# Exploring a minibinder against an archaeal transglutaminase-family protein

The target is a transglutaminase superfamily protein, possibly a single domain of one, from the Natrialbaceae. The site combines helices, strands and loops, and an 85-residue minibinder meets it with its third and fourth helices and the loop between them.

Target sequence: MPTRRQYLTALAGGLAVGTIARADDIRRYKNRSSLRFLTAPEQFVQPEKTKHTPNLRYFIRRFTQRTDPAYGLYDVVTDVETVQRTKEGDCADLANFVASWLLYRRDTDVQLLVLRPTAEIAQAHVAVINEDHVYDATGHYRSVDQYVDYFSMKPVARTTIRQTG

Starting binder: SERERLIRQIREIFREMLDARPLGGTFSFARFLERVEREVPLSPKQLGALRFLVFSNFGPRDREVPIDDKELLKRAFDIVVLAAL

In silico complex, binder last:
Amino acid sequence: MPTRRQYLTALAGGLAVGTIARADDIRRYKNRSSLRFLTAPEQFVQPEKTKHTPNLRYFIRRFTQRTDPAYGLYDVVTDVETVQRTKEGDCADLANFVASWLLYRRDTDVQLLVLRPTAEIAQAHVAVINEDHVYDATGHYRSVDQYVDYFSMKPVARTTIRQTG
Amino acid sequence: SERERLIRQIREIFREMLDARPLGGTFSFARFLERVEREVPLSPKQLGALRFLVFSNFGPRDREVPIDDKELLKRAFDIVVLAAL
Repeated sequence: MPTRRQYLTALAGGLAVGTIARADDIRRYKNRSSLRFLTAPEQFVQPEKTKHTPNLRYFIRRFTQRTDPAYGLYDVVTDVETVQRTKEGDCADLANFVASWLLYRRDTDVQLLVLRPTAEIAQAHVAVINEDHVYDATGHYRSVDQYVDYFSMKPVARTTIRQTG
Repeated sequence: SERERLIRQIREIFREMLDARPLGGTFSFARFLERVEREVPLSPKQLGALRFLVFSNFGPRDREVPIDDKELLKRAFDIVVLAAL
């Protein structure tokens, strides 16, 4: 697992050299598990696998979100147990872990919120909603409206994770 | 250009605030962004993008960042602000 210093060093060096998004890479990865996660998240959540992480906020504070050149959801969604161990991934990896954690512990609906951050960021972002609270690598927010307004994002979809049937 | 001018203003604020902090201390990106909101004429979309990329790359809003290496933080921030605007 990379340290914060290793990540910051790679960011400083890598983005200076490789900031250009590659359309072919984005298209290739878009048909993989990230799109299926956004549309059928119940196939990805693993609530039981989160039982060894007692504190969600503490986990998020230690989580290292890797930003790829395409700024989004084109990677394979990493399984929950691996995310719990490594504490790193993209926004979909964290969302899958957070949704799993909440489903294991809460009786209330857990939803995915898909957003388009800004015009400068072409790809979608995903966060998790529970009882109007929002969770992602940027933190914890008490309302969806607060989160959307603070980042000036455009919500695209909101999907309730269905555990039954 | 206007974009270049905005980027310079943001970088100057960051460097001023970071240089005022001791090595081994911590840096609040949240407080930095509050100052940027007050002093730099960013559009809501520009400010939102900057906020999002800062917290995505340096950690969540409620976490202060350890200052282990000021030059590393400056270089990493330069990349983030260019990507945001």

All structures and binding effects here come from computation, not laboratory measurement. Each variant is compared with the template, the best design so far.

## F52K and I79G

Do F52K and I79G together weaken the interaction? Yes, the prediction is far worse. The binder's F52 rests against target H125, T138, F151 and M153, and its I79 against target L11 and A16. With both swapped, no reliable bound arrangement emerges. Losing nonpolar packing is a plausible cause, but neither swap can be singled out.

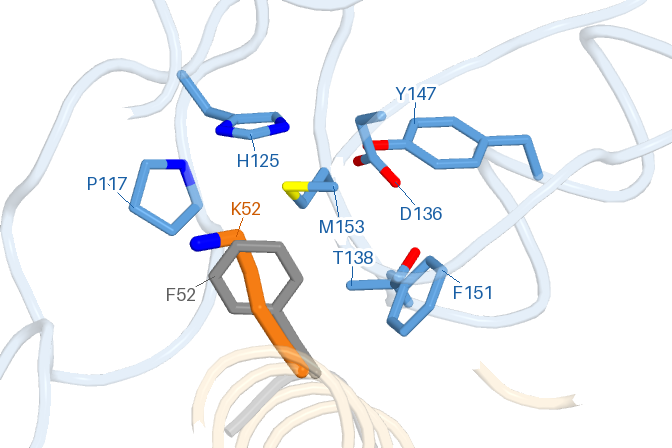
F52K near target H125, T138, F151 and M153, with the old side chain gray, the new one orange and target residues blue. The close-ups each come from a single predicted structure, whose polar contacts are dashed; the discussion ignores those that don't recur across predictions.

## N57W

How would N57W change the interaction? It is predicted to weaken it. In helix 3, N57 hydrogen-bonds to target Y7 and T67, whereas tryptophan leans on target A10 and L11. Binder D69 also loses its salt bridge to target R5, so the new packing may not repay the polar losses.

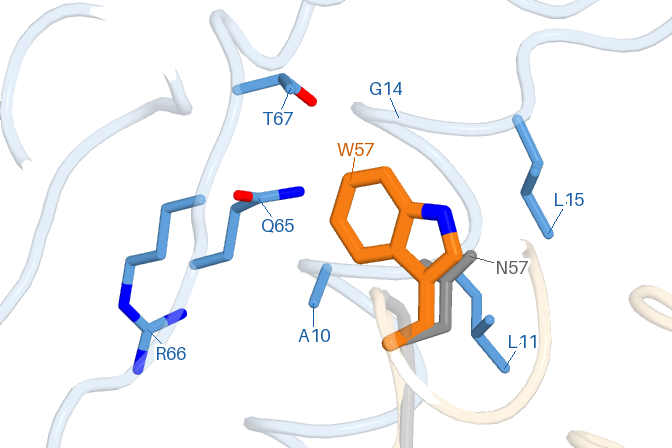
N57W with target A10, L11 and T67.

## P60W

What does P60W do to affinity? It lowers predicted affinity sharply. This loop proline sits against target R61 and T138. Tryptophan additionally reaches target I60 and G139, but binder D62 loses its salt bridge and hydrogen bond to target R61. Proline's rigid ring may be what positions the loop.

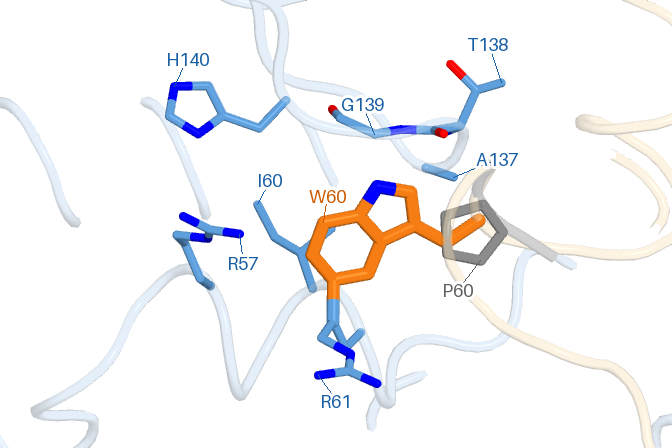
P60W with target I60, R61, T138 and G139.

## I79R

How does binding shift, if at all, with I79R? The prediction shifts upward. In helix 4, isoleucine's packing on target L11 and A16 gives way to an arginine that lies against target A12 and hydrogen-bonds to its backbone. Binder K45 also gains a backbone hydrogen bond to target T118, and either bond could contribute. I79R enters the template.

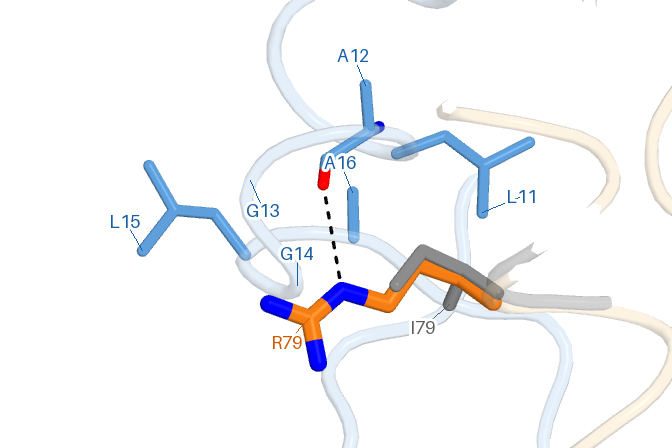
I79R with target L11, A12 and A16.

## F52L

Is F52L a gain-of-affinity swap? No, modelled affinity falls steeply. Leucine keeps phenylalanine's contacts with target P117, H125 and F151 but loses T138 and M153. This helix 3 position seems to need the reach of a broad ring as well as nonpolar character.

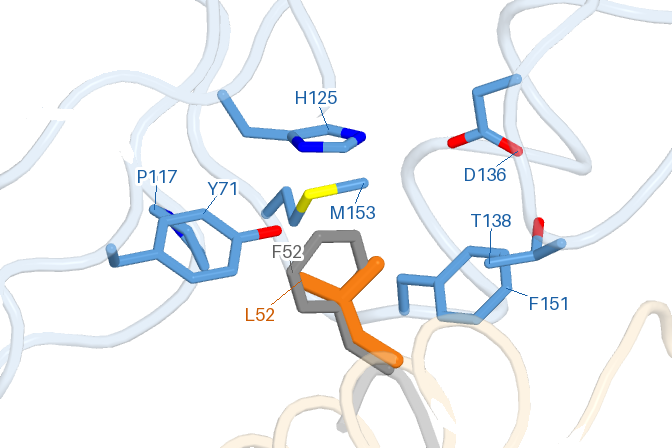
F52L with target P117, H125, T138, F151 and M153.

## F58D

How does F58D affect the bound state? The modelled complex is severely destabilised. F58, at the end of helix 3, touches target L8, and with aspartate there is no dependable placement of the binder. A charge may be unwelcome here, though that contact alone hardly explains the collapse.

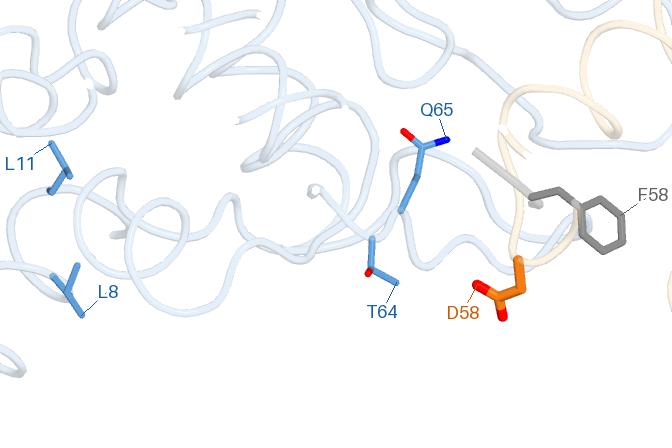
F58D with target L8 and L11.

## R61Y

Does the binder swap R61Y weaken the interaction? Yes, drastically in the prediction. This loop arginine lies against target Y141 and Y150 while its backbone hydrogen-bonds to that of target T138. Tyrosine yields no trustworthy complex. A flexible, positive side chain may suit these aromatic rings better.

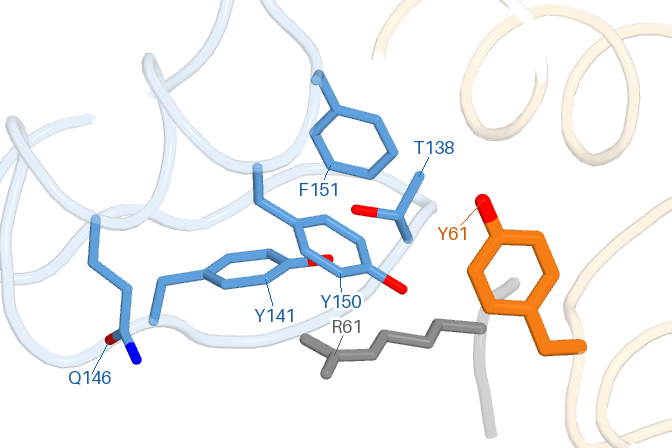
Binder R61Y with target T138, Y141 and Y150.

## P44H and A76Y

How would P44H with A76Y change the interaction? The pair is expected to weaken it. In helix 3, histidine trades P44's backbone hydrogen bond to target S152 for bonds to target D149. In helix 4, tyrosine gives up A76's packing on target L11 and A12 without finding a stable partner. Either swap could be responsible.

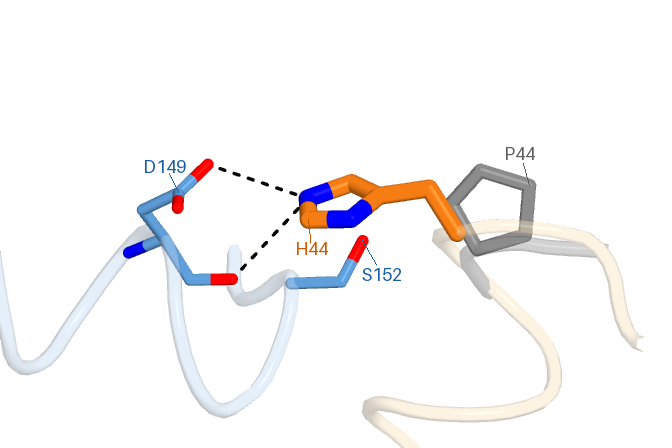
P44H with target D149 and S152.

## A76I and R79Y

What do A76I and R79Y do to affinity? Together they lower predicted affinity considerably. Isoleucine loses alanine's hold on target L11 and A12, while tyrosine touches target L11 but forfeits arginine's hydrogen bond to A12. Binder R63 also loses its bond to target R61's backbone. The swaps' effects cannot be separated.

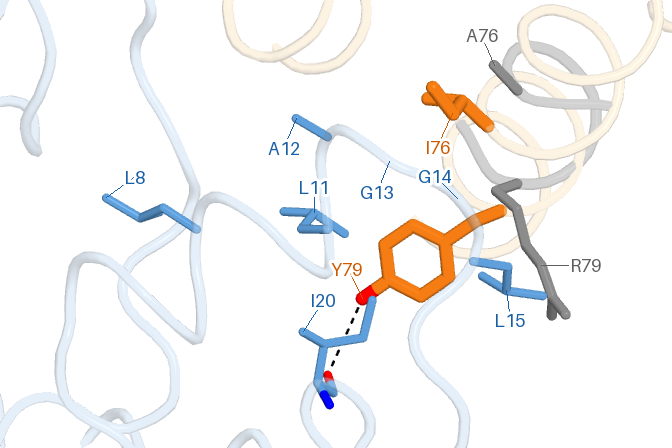
R79Y and A76I with target L8, L11 and A12.

## L53Y

Does binding shift with L53Y? The prediction hardly moves. L53, in helix 3, has no lasting target contact in this template. Tyrosine reaches target I121 and hydrogen-bonds to the backbone of A122, but binder K45 lets go of target T118, perhaps cancelling the gain.

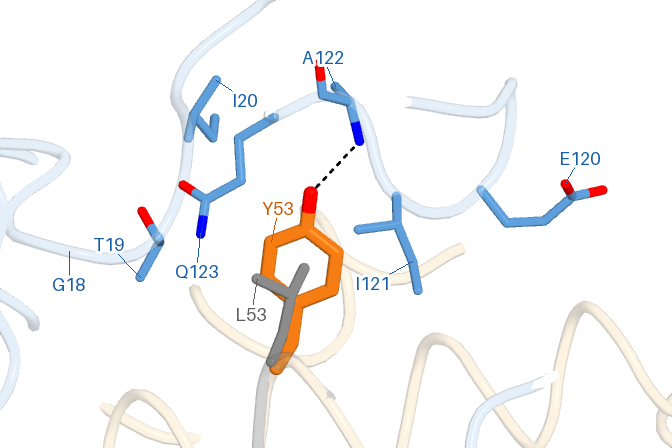
L53Y with target I121 and A122.

## G59E

Is G59E a gain-of-affinity swap? No, computed affinity drops heavily. The loop glycine only grazes target A137. Glutamate forms a salt bridge with target R4, but the hydrogen bonds from binder K45 and R79 disappear. The loop may need glycine's backbone freedom more than an ion pair.

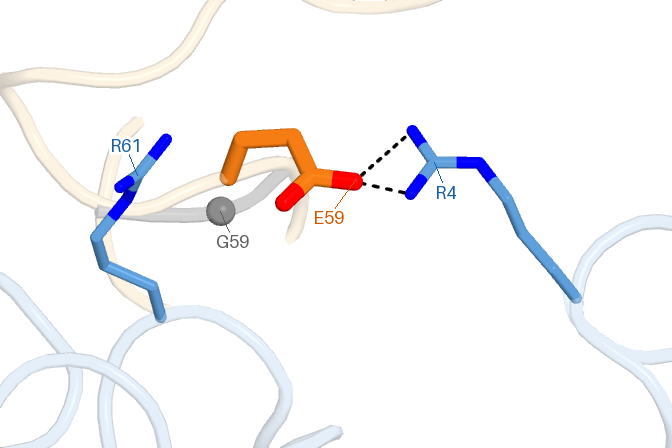
G59E with target R4 and R61.

## L53E

What is the impact of L53E on the bound state? Its predicted stability is essentially unaltered. Where leucine has no firm partner, glutamate merely brushes target A119 and I121. Binder N57 and F58 lose contacts with target Y7, L8 and L11, suggesting these are dispensable here.

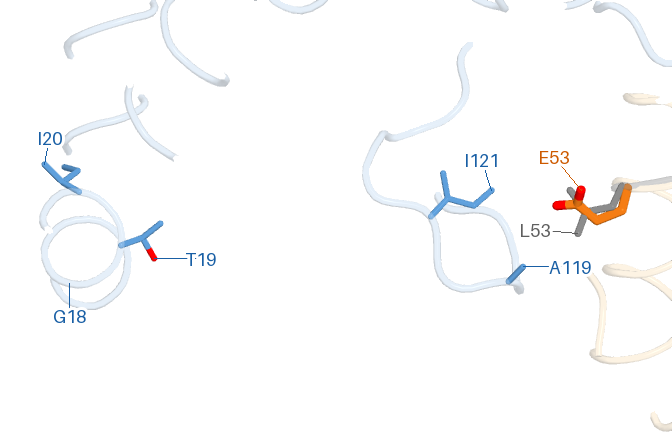
L53E with target A119 and I121.

## L53M

Does L53M weaken the interaction? No, the modelled interaction is about the same. Methionine adds a contact with target I121 that leucine lacks. With aromatic, acidic and flexible nonpolar replacements all tolerated, position 53 looks peripheral.

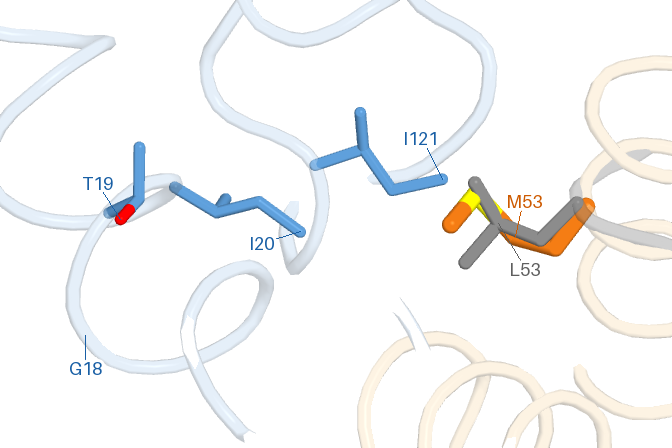
L53M with target I121.

## R63K

How would R63K change the interaction? It is predicted to strengthen it. The loop arginine hydrogen-bonds to target R61's backbone but sits close to target R4, another positive charge. Lysine keeps the bond without that close approach, probably easing repulsion. Binder L53 and L73 gain packing on target I121 and L8, respectively, although binder R79 loses its hydrogen bond. R63K joins the template.

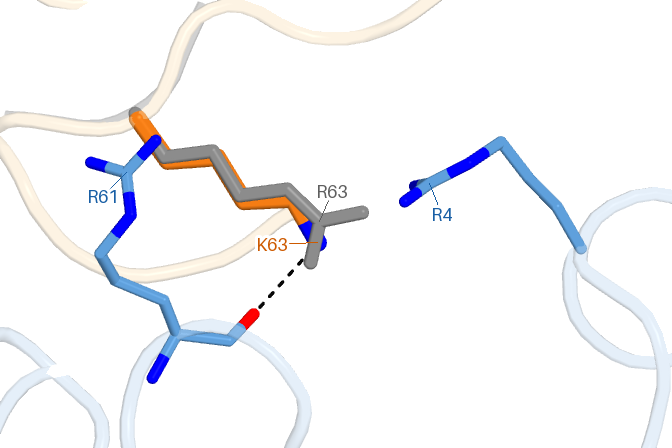
R63K with target R4 and R61.

## P44K

What does P44K do to affinity? It leaves predicted affinity roughly unchanged. Both residues hydrogen-bond to target S152 through their backbone, which likely explains why the side chain matters little here.

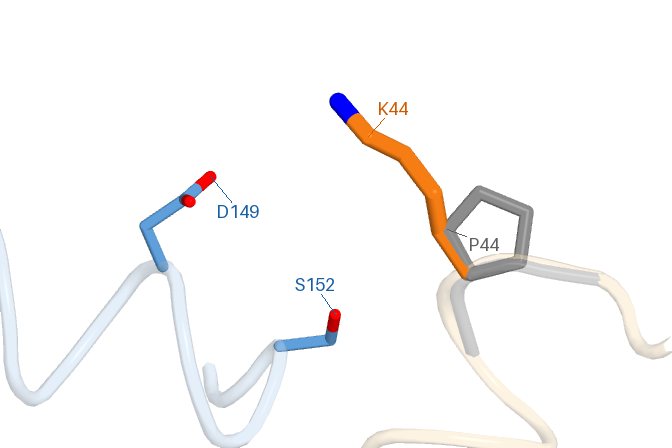
P44K with target D149 and S152.

## S56T and A76K

How does binding shift with S56T and A76K? It shifts upward in the model. In helix 3, serine only skims target Y7, Q65 and T138, whereas threonine, with its extra methyl group, packs against Q65. Lysine at 76 abandons alanine's contacts with target L11 and A12. The binder repositions, and its N57 and F58 leave target L8 and L11. Neither swap can take sole credit, and both enter the template.

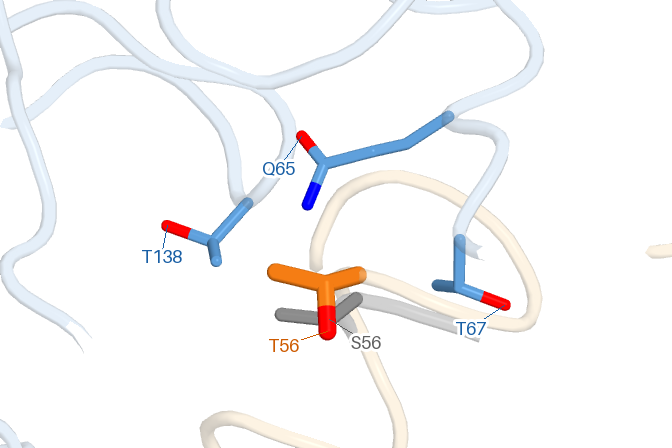
S56T with target Q65, T67 and T138.

## P60L

Is P60L a gain-of-affinity swap? No, predicted affinity is much lower. Leucine keeps proline's contacts with target R61 and T138 but loses I60. Binder D62 loses its salt bridge to target R57, and binder F52 and T56 slip off target T138 and Q65. As with tryptophan, a disturbed loop seems the likely cause.

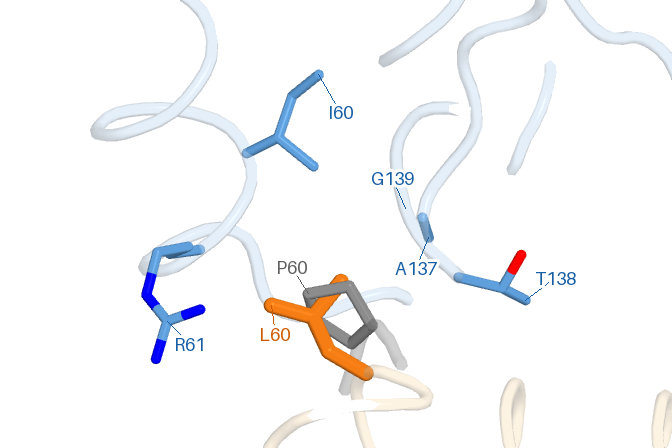
P60L with target I60, R61 and T138.

## R61P

How does the binder swap R61P affect the bound state? It greatly destabilises the predicted complex, leaving no convincing fit. Proline cannot reproduce arginine's reach along target Y141 and Y150, and its missing amide hydrogen could compromise the backbone bond to target T138. Since tyrosine also fares badly, arginine's side chain probably matters in itself.

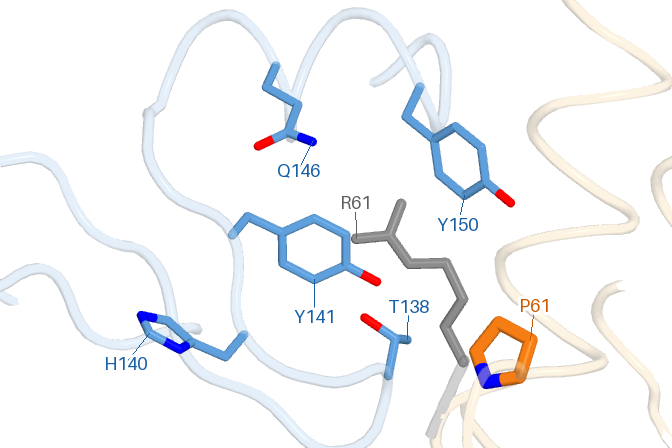
Binder R61P, laid onto the earlier design's pose, with target T138, Y141 and Y150.

## What the target wants

The best design carries S56T, R63K, A76K and I79R. It is predicted to bind far better than the starting design, with a confidently modelled interface.

Final binder: SERERLIRQIREIFREMLDARPLGGTFSFARFLERVEREVPLSPKQLGALRFLVFTNFGPRDKEVPIDDKELLKRKFDRVVLAAL

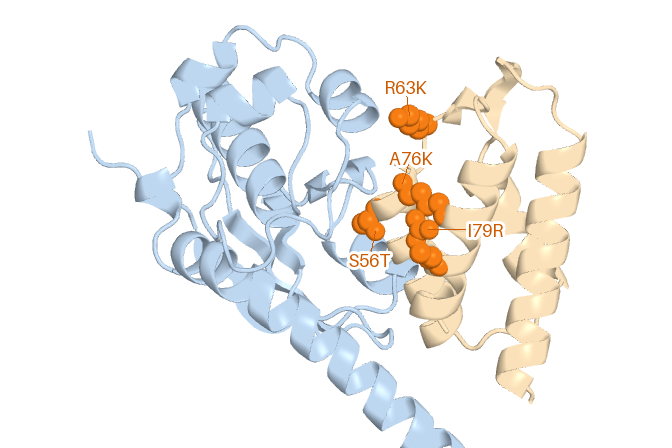
The whole final complex, with the target pale blue, the binder pale orange and side chains that differ from the start as orange spheres.

The predictions favor an interface carried by helix 3 and the following loop. Binder F52 supplies an aromatic ring against target H125, T138, F151 and M153. Beside it, binder R51 and F55 contact target Y150 and F151, though neither was varied. The loop does best with glycine at 59, proline at 60 and arginine at 61 against target Y141 and Y150. Binder D62 pairs its negative charge with target R57, and lysine is preferred to arginine at 63.

Binder positions 44 and 53 offer some latitude. Threonine at 56 and lysine at 76 are favored as a pair, and arginine beats isoleucine at 79, although helix 4 has no steady target contact in the final model.

The predictions argue against shrinking the binder's F52, putting tryptophan at 57 or aspartate at 58, and disturbing 59 through 61, even when a replacement brings new contacts.